# A nanobody against an actinomycete PRC-barrel protein

A tyrosine, set in a loop just after a glycine and a serine, is the most distinctive residue of this site on a PRC-barrel domain-containing protein from Actinomycetes. Nearby lie strands bearing two isoleucines and a second loop carrying an aspartate. The binder is a 112-residue nanobody. All structures and binding effects described here come from computer prediction, with no laboratory measurement behind them.

Target sequence: MLFSEATGRTVISTSTAETVGTVAGLLIDAATARIVAVQLKKTSGNGDTLHWPDLTSFGADRVTVPNADVVTTATGTAADLGTKSTELLGKRLLTDAGTEIGTVDDIDFDPASGVVIALRTRDGAVDGDRLIGCGSYAVIVKHS

Starting nanobody: EVQLVESGGGLVQAGGSLRLSCVASGIPIEEYAMAWYRQPPGNERDWVATIVGRGTTYADSVKGRFTVSRDNAKNTLYLQMNSLEPEDTATYYCWDMERGIWGQGTLVTVSS

Here is the predicted structure of the unmutated complex.
Amino acid sequence: MLFSEATGRTVISTSTAETVGTVAGLLIDAATARIVAVQLKKTSGNGDTLHWPDLTSFGADRVTVPNADVVTTATGTAADLGTKSTELLGKRLLTDAGTEIGTVDDIDFDPASGVVIALRTRDGAVDGDRLIGCGSYAVIVKHS
Amino acid sequence: EVQLVESGGGLVQAGGSLRLSCVASGIPIEEYAMAWYRQPPGNERDWVATIVGRGTTYADSVKGRFTVSRDNAKNTLYLQMNSLEPEDTATYYCWDMERGIWGQGTLVTVSS
């Protein structure tokens, strides 16, 4: 599933059948190549963060959660990643040998596991298991 | 607000050794991708070595001679350079690859 396709998707509580919010972004831990949380907008409470383990399903049409209470402020790794400086989209892509190989145009992820499958660039895909790190300047991947 | 400062450069005879230091201030370097580059006189900057976590990667020209390391308590990146050759003559820079921050450089001259 592409991140660009996931943005704007409705989040529904299975307990109430009511809208909890909409997908605004994904918080990705580049060191593990996993989605740790989903950022939401238009939420009914003070929280904007849906931690990945609290999902019921990331579906083709909708995201489901057991109830609205799982949407909170970011904690743990998600709190550390909750800045624009760690966002992968649009960021410069470097290898660990210092070669610039383009920019991150989109992210392909497994909606069942939250694993990053690939980073999409103009010139092709970079396998998600090559991810090493991400900062304000660049996403870093293994040379090979 | 963030600064990388290299030191330890100088004149050394071929076959000699030097240890370069890069002290970071304003940010931690722990768990960030850090690199050493060098710029020979009149040439472009060339990649030398990278450290990410406990992983290290080296340019072929320096493998077995150079070792990159860091001391997270001192917020310092190191480059141990052994068996130096005249071709190693360059200004050496440390670089925070993830945050895009360069040091000012330290000159290493290897005499034959």

Numbering is sequential along each chain and follows no antibody scheme. At the start, the binder's CDR3 hydrogen-bonds through E98 to the backbone around target Y137. Binder A33 and V52 rest on target I140 and I132 respectively, while binder T50 and M97 meet target D96. Each trial edits the incumbent, meaning the best design so far.

## CDR3 and the Y137 loop

Trial 1 changes G to D at position 100, where the glycine only grazes target Y137. With this edit in place, predicted binding is stronger than for the incumbent, and D100 is carried forward. The aspartate makes no lasting contact, but the pose shifts. Binder E31 gains a backbone hydrogen bond with target S136, and binder Y32 settles on S136 and Y137. Binder W95 leaves target L94 and Y137, and binder E98 leaves target G133. The benefit is probably indirect, perhaps from restricting a flexible CDR3.

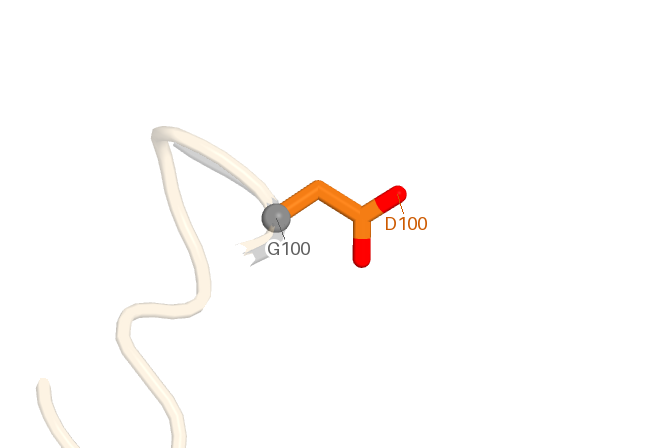
G to D at position 100, with the old binder laid onto the new pose, the old side chain gray and the new one orange; target residues, blue in close-ups, are too distant to be drawn. Dashes in these pictures mark polar contacts in a single prediction; the discussion ignores those that don't recur across predictions.

Trial 2 changes R to V at position 99, where the arginine has no steady partner. Predicted affinity turns out much higher, and this variant becomes the incumbent. V99 packs against target Y137. A compact hydrophobic group plausibly sits against the ring more readily than a long, mobile, charged one.

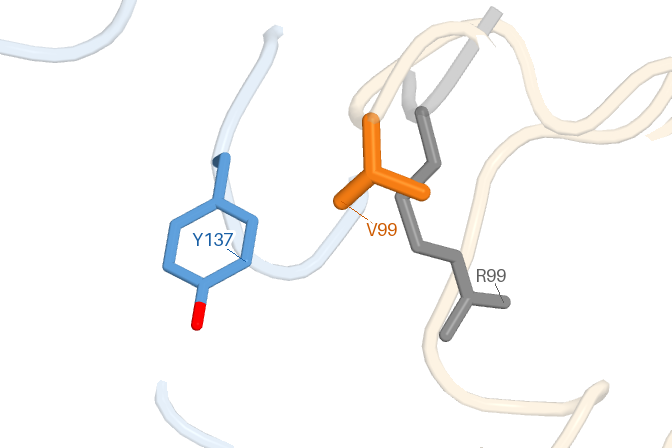
R to V at position 99, with target Y137.

Trial 3 changes V to I at position 99, adding one carbon to the side chain that rests on target Y137. The computed verdict is strongly unfavorable. I99 only brushes target S136 and Y137. Binder Y32 loses target S136, binder W47 loses target H143, and the salt bridge from binder R54 to target D29 breaks. The fit seems close enough that a little extra bulk disturbs distant contacts.

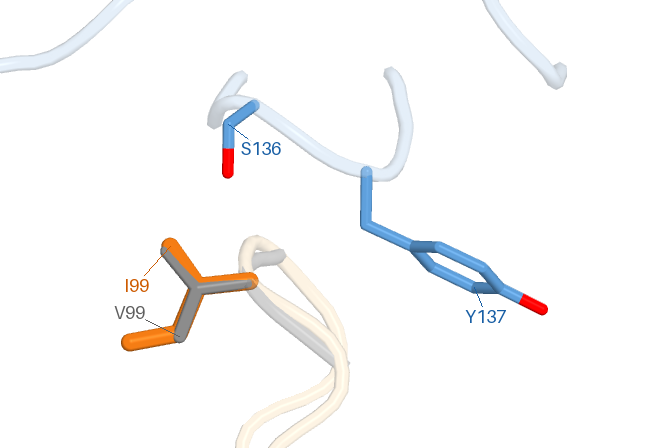
V to I at position 99, with the old binder laid onto the new pose, beside target S136 and Y137.

## CDR1 and its partners across the site

Trial 4 changes Y to L at position 32 and M to I at position 97. The tyrosine lies on target S136 and Y137, the methionine on target D96. The pair computes to much weaker binding. L32 has no steady contact, while I97 still meets D96. Binder W95 gains target A97, but binder Y37 loses its hydrogen bond there and binder W47 loses its hold on D96. Either the missing ring or the new branching at 97 could be responsible.

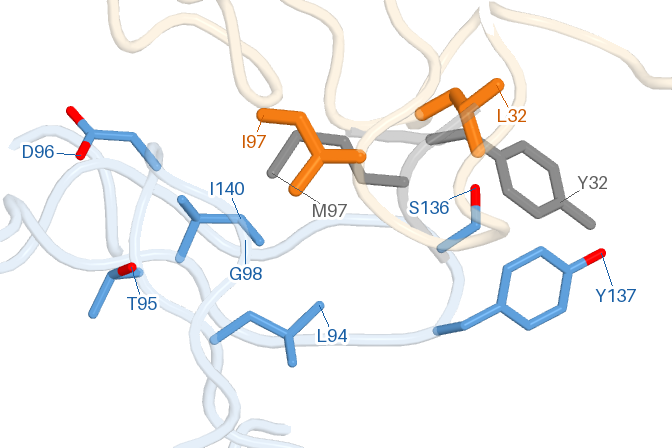
Y to L at position 32 and M to I at position 97, with target residues including D96, S136 and Y137.

Trial 5 changes E to R at position 31 and V to T at position 52. The glutamate's backbone hydrogen-bonds to target S136, and the valine packs on target I132, G133, C134 and I140. In the prediction, the combination seems to hurt badly. No reliable pose emerges, so new contacts cannot be read. A reversed charge and a hydroxyl on a hydrophobic patch are both possible causes.

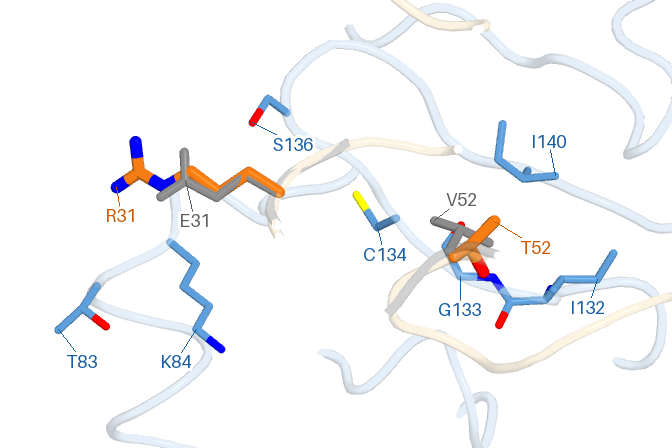
E to R at position 31 and V to T at position 52, laid onto the earlier pose, with target residues including K84, I132, S136 and I140.

Trial 6 changes Y to F at position 32 and V to R at position 99. Both old residues touch target Y137, and the tyrosine also touches S136. The modelled interaction loses much of its strength against the incumbent. F32 keeps both contacts, but R99 hardly reaches Y137. Binder E31 loses one hydrogen bond to S136, and binder W47 loses its bond to target D96 and its contact with H143. Undoing trial 2 is the likely cause, although the missing hydroxyl may contribute.

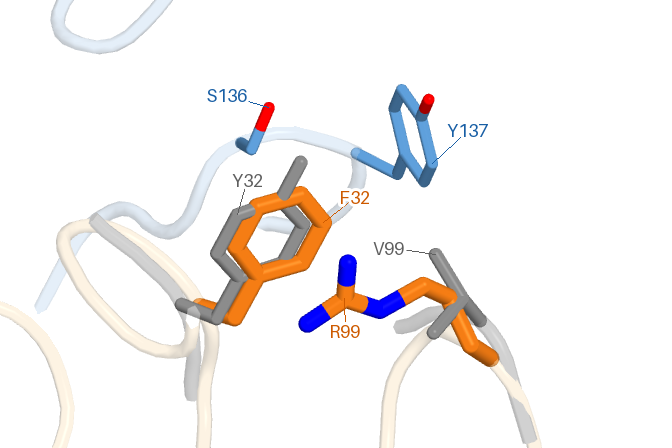
Y to F at position 32 and V to R at position 99, with target S136 and Y137.

Trial 7 again changes Y to F at position 32, now with V to A at position 99, the same two residues that flank target Y137. With these edits in place, predicted binding is far weaker than for the incumbent. F32 again holds target S136 and Y137, whereas A99 makes no steady contact. Alanine is probably too short, though the phenylalanine is not tested alone.

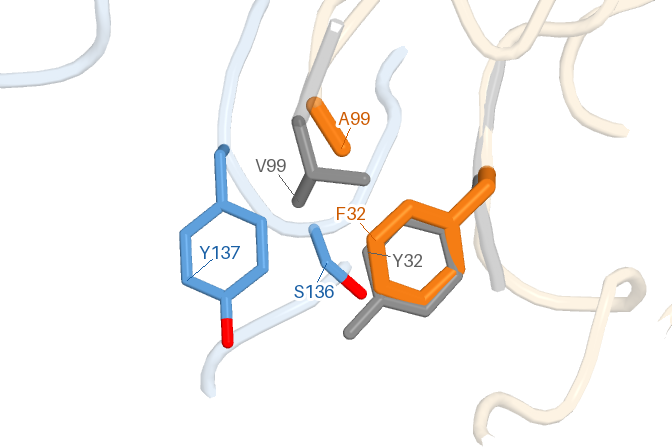
Y to F at position 32 and V to A at position 99, with target S136 and Y137.

## CDR2, CDR1 and the surface from D96 to S136

Trial 8 changes T to S at position 57 and W to Y at position 95. The threonine hydrogen-bonds to target D96 and packs on D96 and I132, while the tryptophan touches target G98. Predicted affinity turns out higher, and both edits join the incumbent. S57 keeps the bond and packing with D96 but gives up I132, and Y95 has no steady contact. These losses do not explain the gain, and this trial cannot divide the credit.

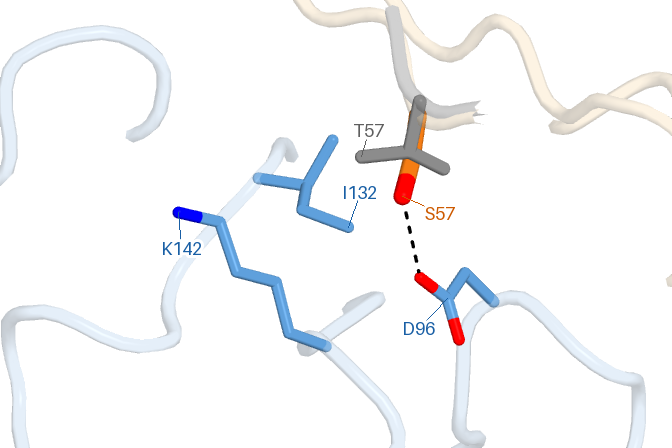
T to S at position 57, with target D96, I132 and K142.

Trial 9 changes E to K at position 31, whose backbone bonds to target S136, and V to T at position 52, on the patch around target I132 and I140. The predicted verdict is strongly unfavorable. The pose shifts: binder K31 and Y32 abandon the S136 loop for target K84, and T52 retains only I132. Binder R54 bonds to the backbone of target D129 and L131, and binder Y37 releases target A97. As in trial 5, a positive charge at 31 accompanies a polar residue at 52, so their effects remain entangled.

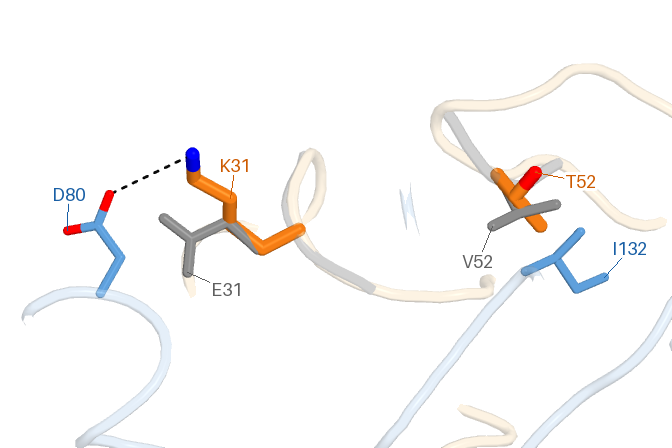
E to K at position 31 and V to T at position 52, with the old binder laid onto the new pose, beside target D80 and I132.

Trial 10 changes V to P at position 52, which touches target I132, G133, C134 and I140. The computed result is much weaker binding. Proline keeps all of these but C134. That small loss hardly accounts for the drop, and the ring may also constrain the CDR2 backbone unfavorably.

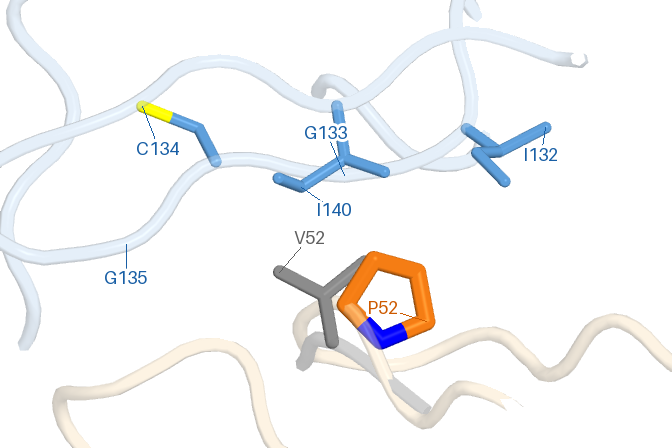
V to P at position 52, with target I132, G133, C134, G135 and I140.

Trial 11 changes E to D at position 31, the residue hydrogen-bonded to target S136. The edit seems to do essentially nothing to predicted binding, and E31 stays. D31 makes the same bonds. Since they use the binder's backbone and the charge is preserved, the shorter side chain presumably costs little.

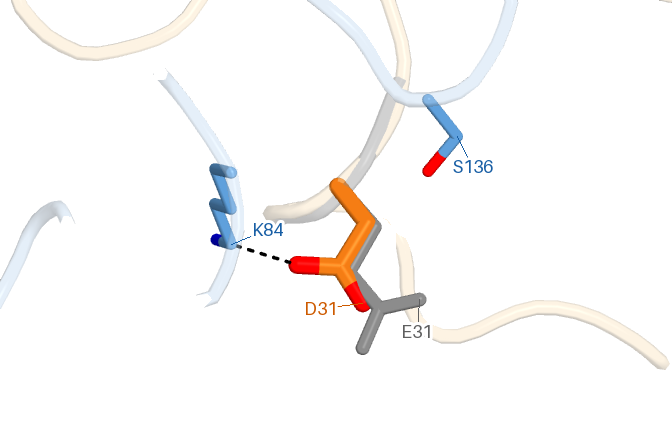
E to D at position 31, with target K84 and S136.

Trial 12 changes T to I at position 50, where the threonine packs on target D96 and hydrogen-bonds to its backbone. The modelled interaction keeps roughly the strength of the incumbent, which is retained. I50 packs on target D96, I132 and I140, but cannot make the hydrogen bond, and binder W47 also loses its bond to D96. Added hydrophobic contact appears to offset the lost polar ones.

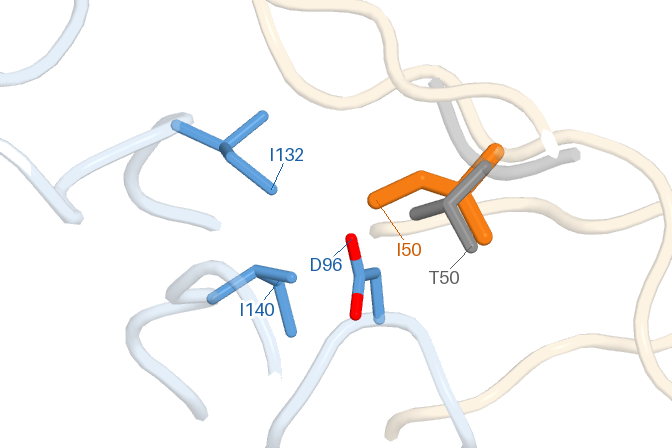
T to I at position 50, with target D96, I132 and I140.

Trial 13 changes E to D at position 31, bonded to target S136, and Y to W at position 95, which has no steady partner. With both in place, predicted binding is about the same as for the incumbent, and neither is kept. D31 preserves the bonds, and W95 regains target G98. Because D31 is neutral alone, either aromatic seems acceptable at 95, which points to S57 as the likelier source of the gain in trial 8.

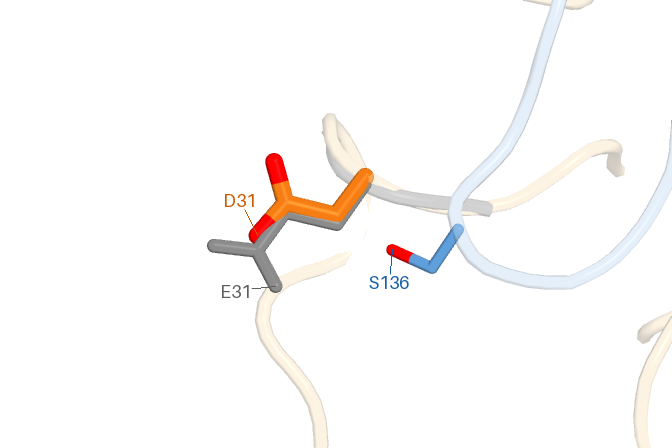
E to D at position 31, with target S136.

Trial 14 changes E to D at position 31, beside target S136, and S to R at position 57, whose hydroxyl bonds to target D96. Predicted affinity turns out much lower. D31 behaves as before, while R57 forms a salt bridge with D96 and packs on target D96, I132 and K142. Given trial 11, the arginine is the probable cause despite its added contacts. Crowding, or its charge lying near K142, may outweigh the salt bridge.

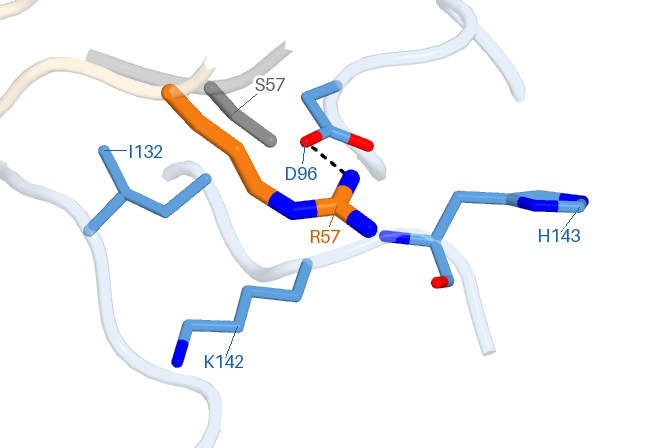
S to R at position 57, with target D96, I132, K142 and H143.

Trial 15 changes E to D at position 31, at target S136, and M to L at position 34, which makes no steady target contact. The computed verdict is neutral, and the incumbent stands. D31 keeps its bonds and L34 also stays off the target, so this similar hydrophobic residue probably leaves CDR1 undisturbed.

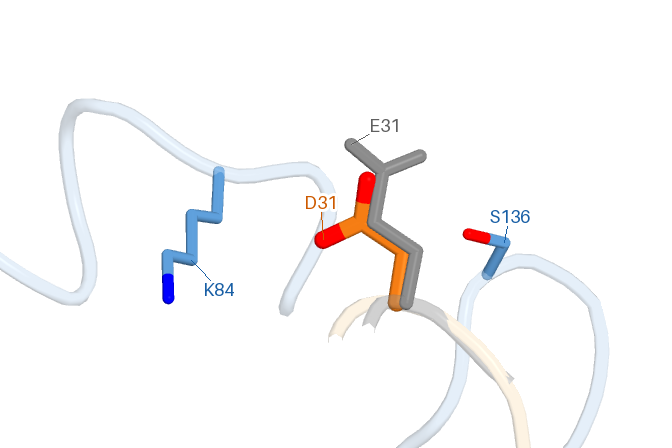
E to D at position 31, with target K84 and S136.

## The I132 patch and adjoining loops

Trial 16 changes G to S at position 55, a CDR2 glycine that just brushes target I132. The calculation gives much weaker binding. S55 makes no steady contact, and so faint a loss explains little. The loop may need a backbone conformation that glycine adopts most easily.

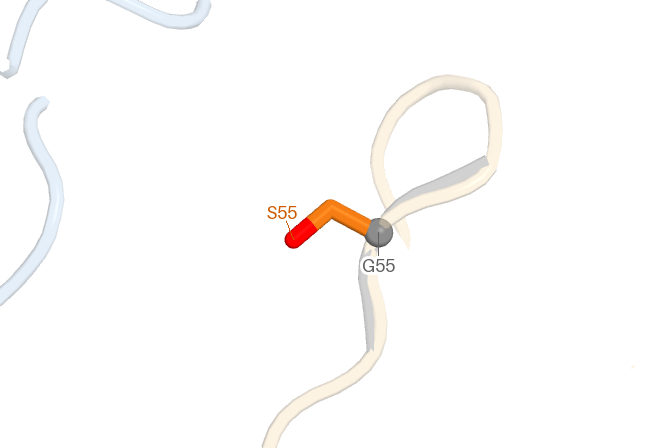
G to S at position 55, with the old binder laid onto the new pose and no target residue close enough to be drawn.

Trial 17 changes E to A at position 31, bonded to target S136, and V to I at position 52, packed on target I132, G133, C134 and I140. The pair seems to hurt predicted binding severely. A31 keeps only the backbone-to-backbone bond with S136. I52 retains the valine's contacts and adds target G135. The larger residue may overfill the space, or the lost acid may matter, and the trial cannot separate the two.

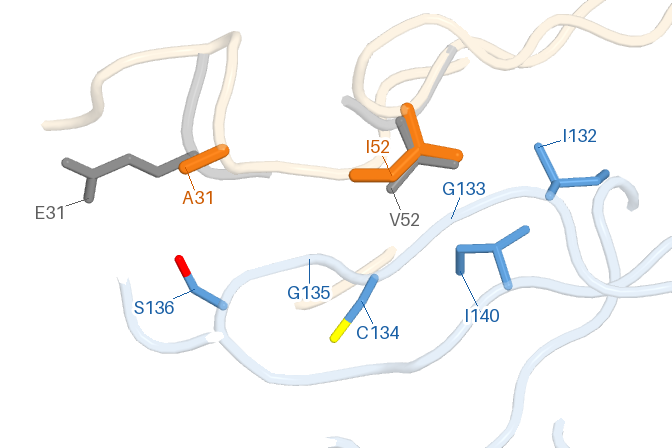
E to A at position 31 and V to I at position 52, with target residues including I132, G135, S136 and I140.

Trial 18 changes T to I at position 50, bonded to target D96, and E to M at position 98. The glutamate packs on target G135, Y137 and A138. Its side chain hydrogen-bonds to the backbone of target S136, Y137 and A138, and its own backbone bonds to target R92. The modelled interaction loses a great deal of strength against the incumbent. I50 packs on target D96 and I132, and M98 on target L94, Y137 and A138, with the hydrogen bonds gone. Binder E31 and S57 gain some packing, but E31 loses a bond to S136, binder Y32 leaves S136 and binder Y37 releases target A97. Since I50 is neutral alone, the likely cause is losing a carboxylate suited to the loop's backbone NH groups.

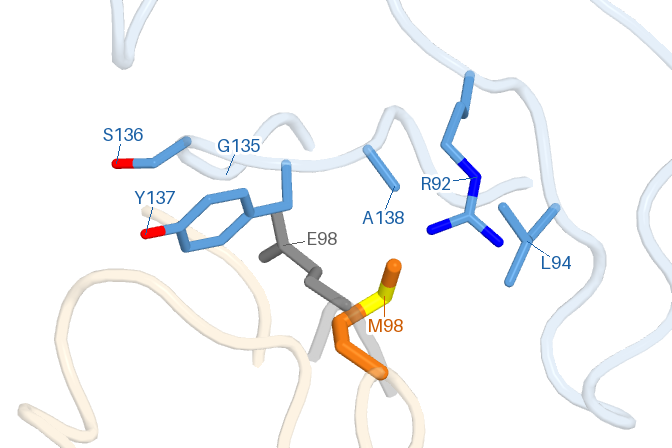
E to M at position 98, with target R92, L94, G135, S136, Y137 and A138.

## What the target wants

The best design is the incumbent from trial 8. It carries T to S at position 57, W to Y at position 95, R to V at position 99 and G to D at position 100. Its interface is confidently modelled, and its predicted binding is far stronger than that of the starting nanobody.

Best design: EVQLVESGGGLVQAGGSLRLSCVASGIPIEEYAMAWYRQPPGNERDWVATIVGRGTSYADSVKGRFTVSRDNAKNTLYLQMNSLEPEDTATYYCYDMEVDIWGQGTLVTVSS

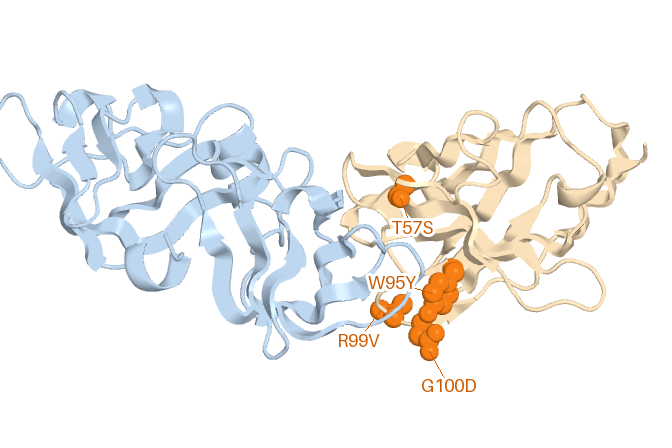
The whole final complex, with the target pale blue, the binder pale orange and the side chains that differ from the start as orange spheres.

At the target's Y137 loop, the predictions favor binder E98 to bond with the backbone, V99 against the ring and an aromatic at 32, with tyrosine the best supported. Valine beats both isoleucine and arginine at 99. Either acid serves at 31, while other residues there fare poorly but are tested only alongside edits at 52. Aspartate is preferred to glycine at 100, apparently through the pose.

On the target's I132 and I140 patch, the predictions favor binder V52, with glycine kept at 55. Around target D96, they favor a small hydroxyl residue at binder position 57 and accept threonine or isoleucine at 50. Binder Y37, W47 and M97 also hold this loop, and binder R54 pairs with target D29. Positions 34 and 95 tolerate the conservative swaps tried.

The predictions argue against proline at 52, serine at 55, arginine at 57 and a hydrophobic replacement at 98. Extra contacts alone are a poor guide here, since several variants gain them and are still predicted to bind far more weakly.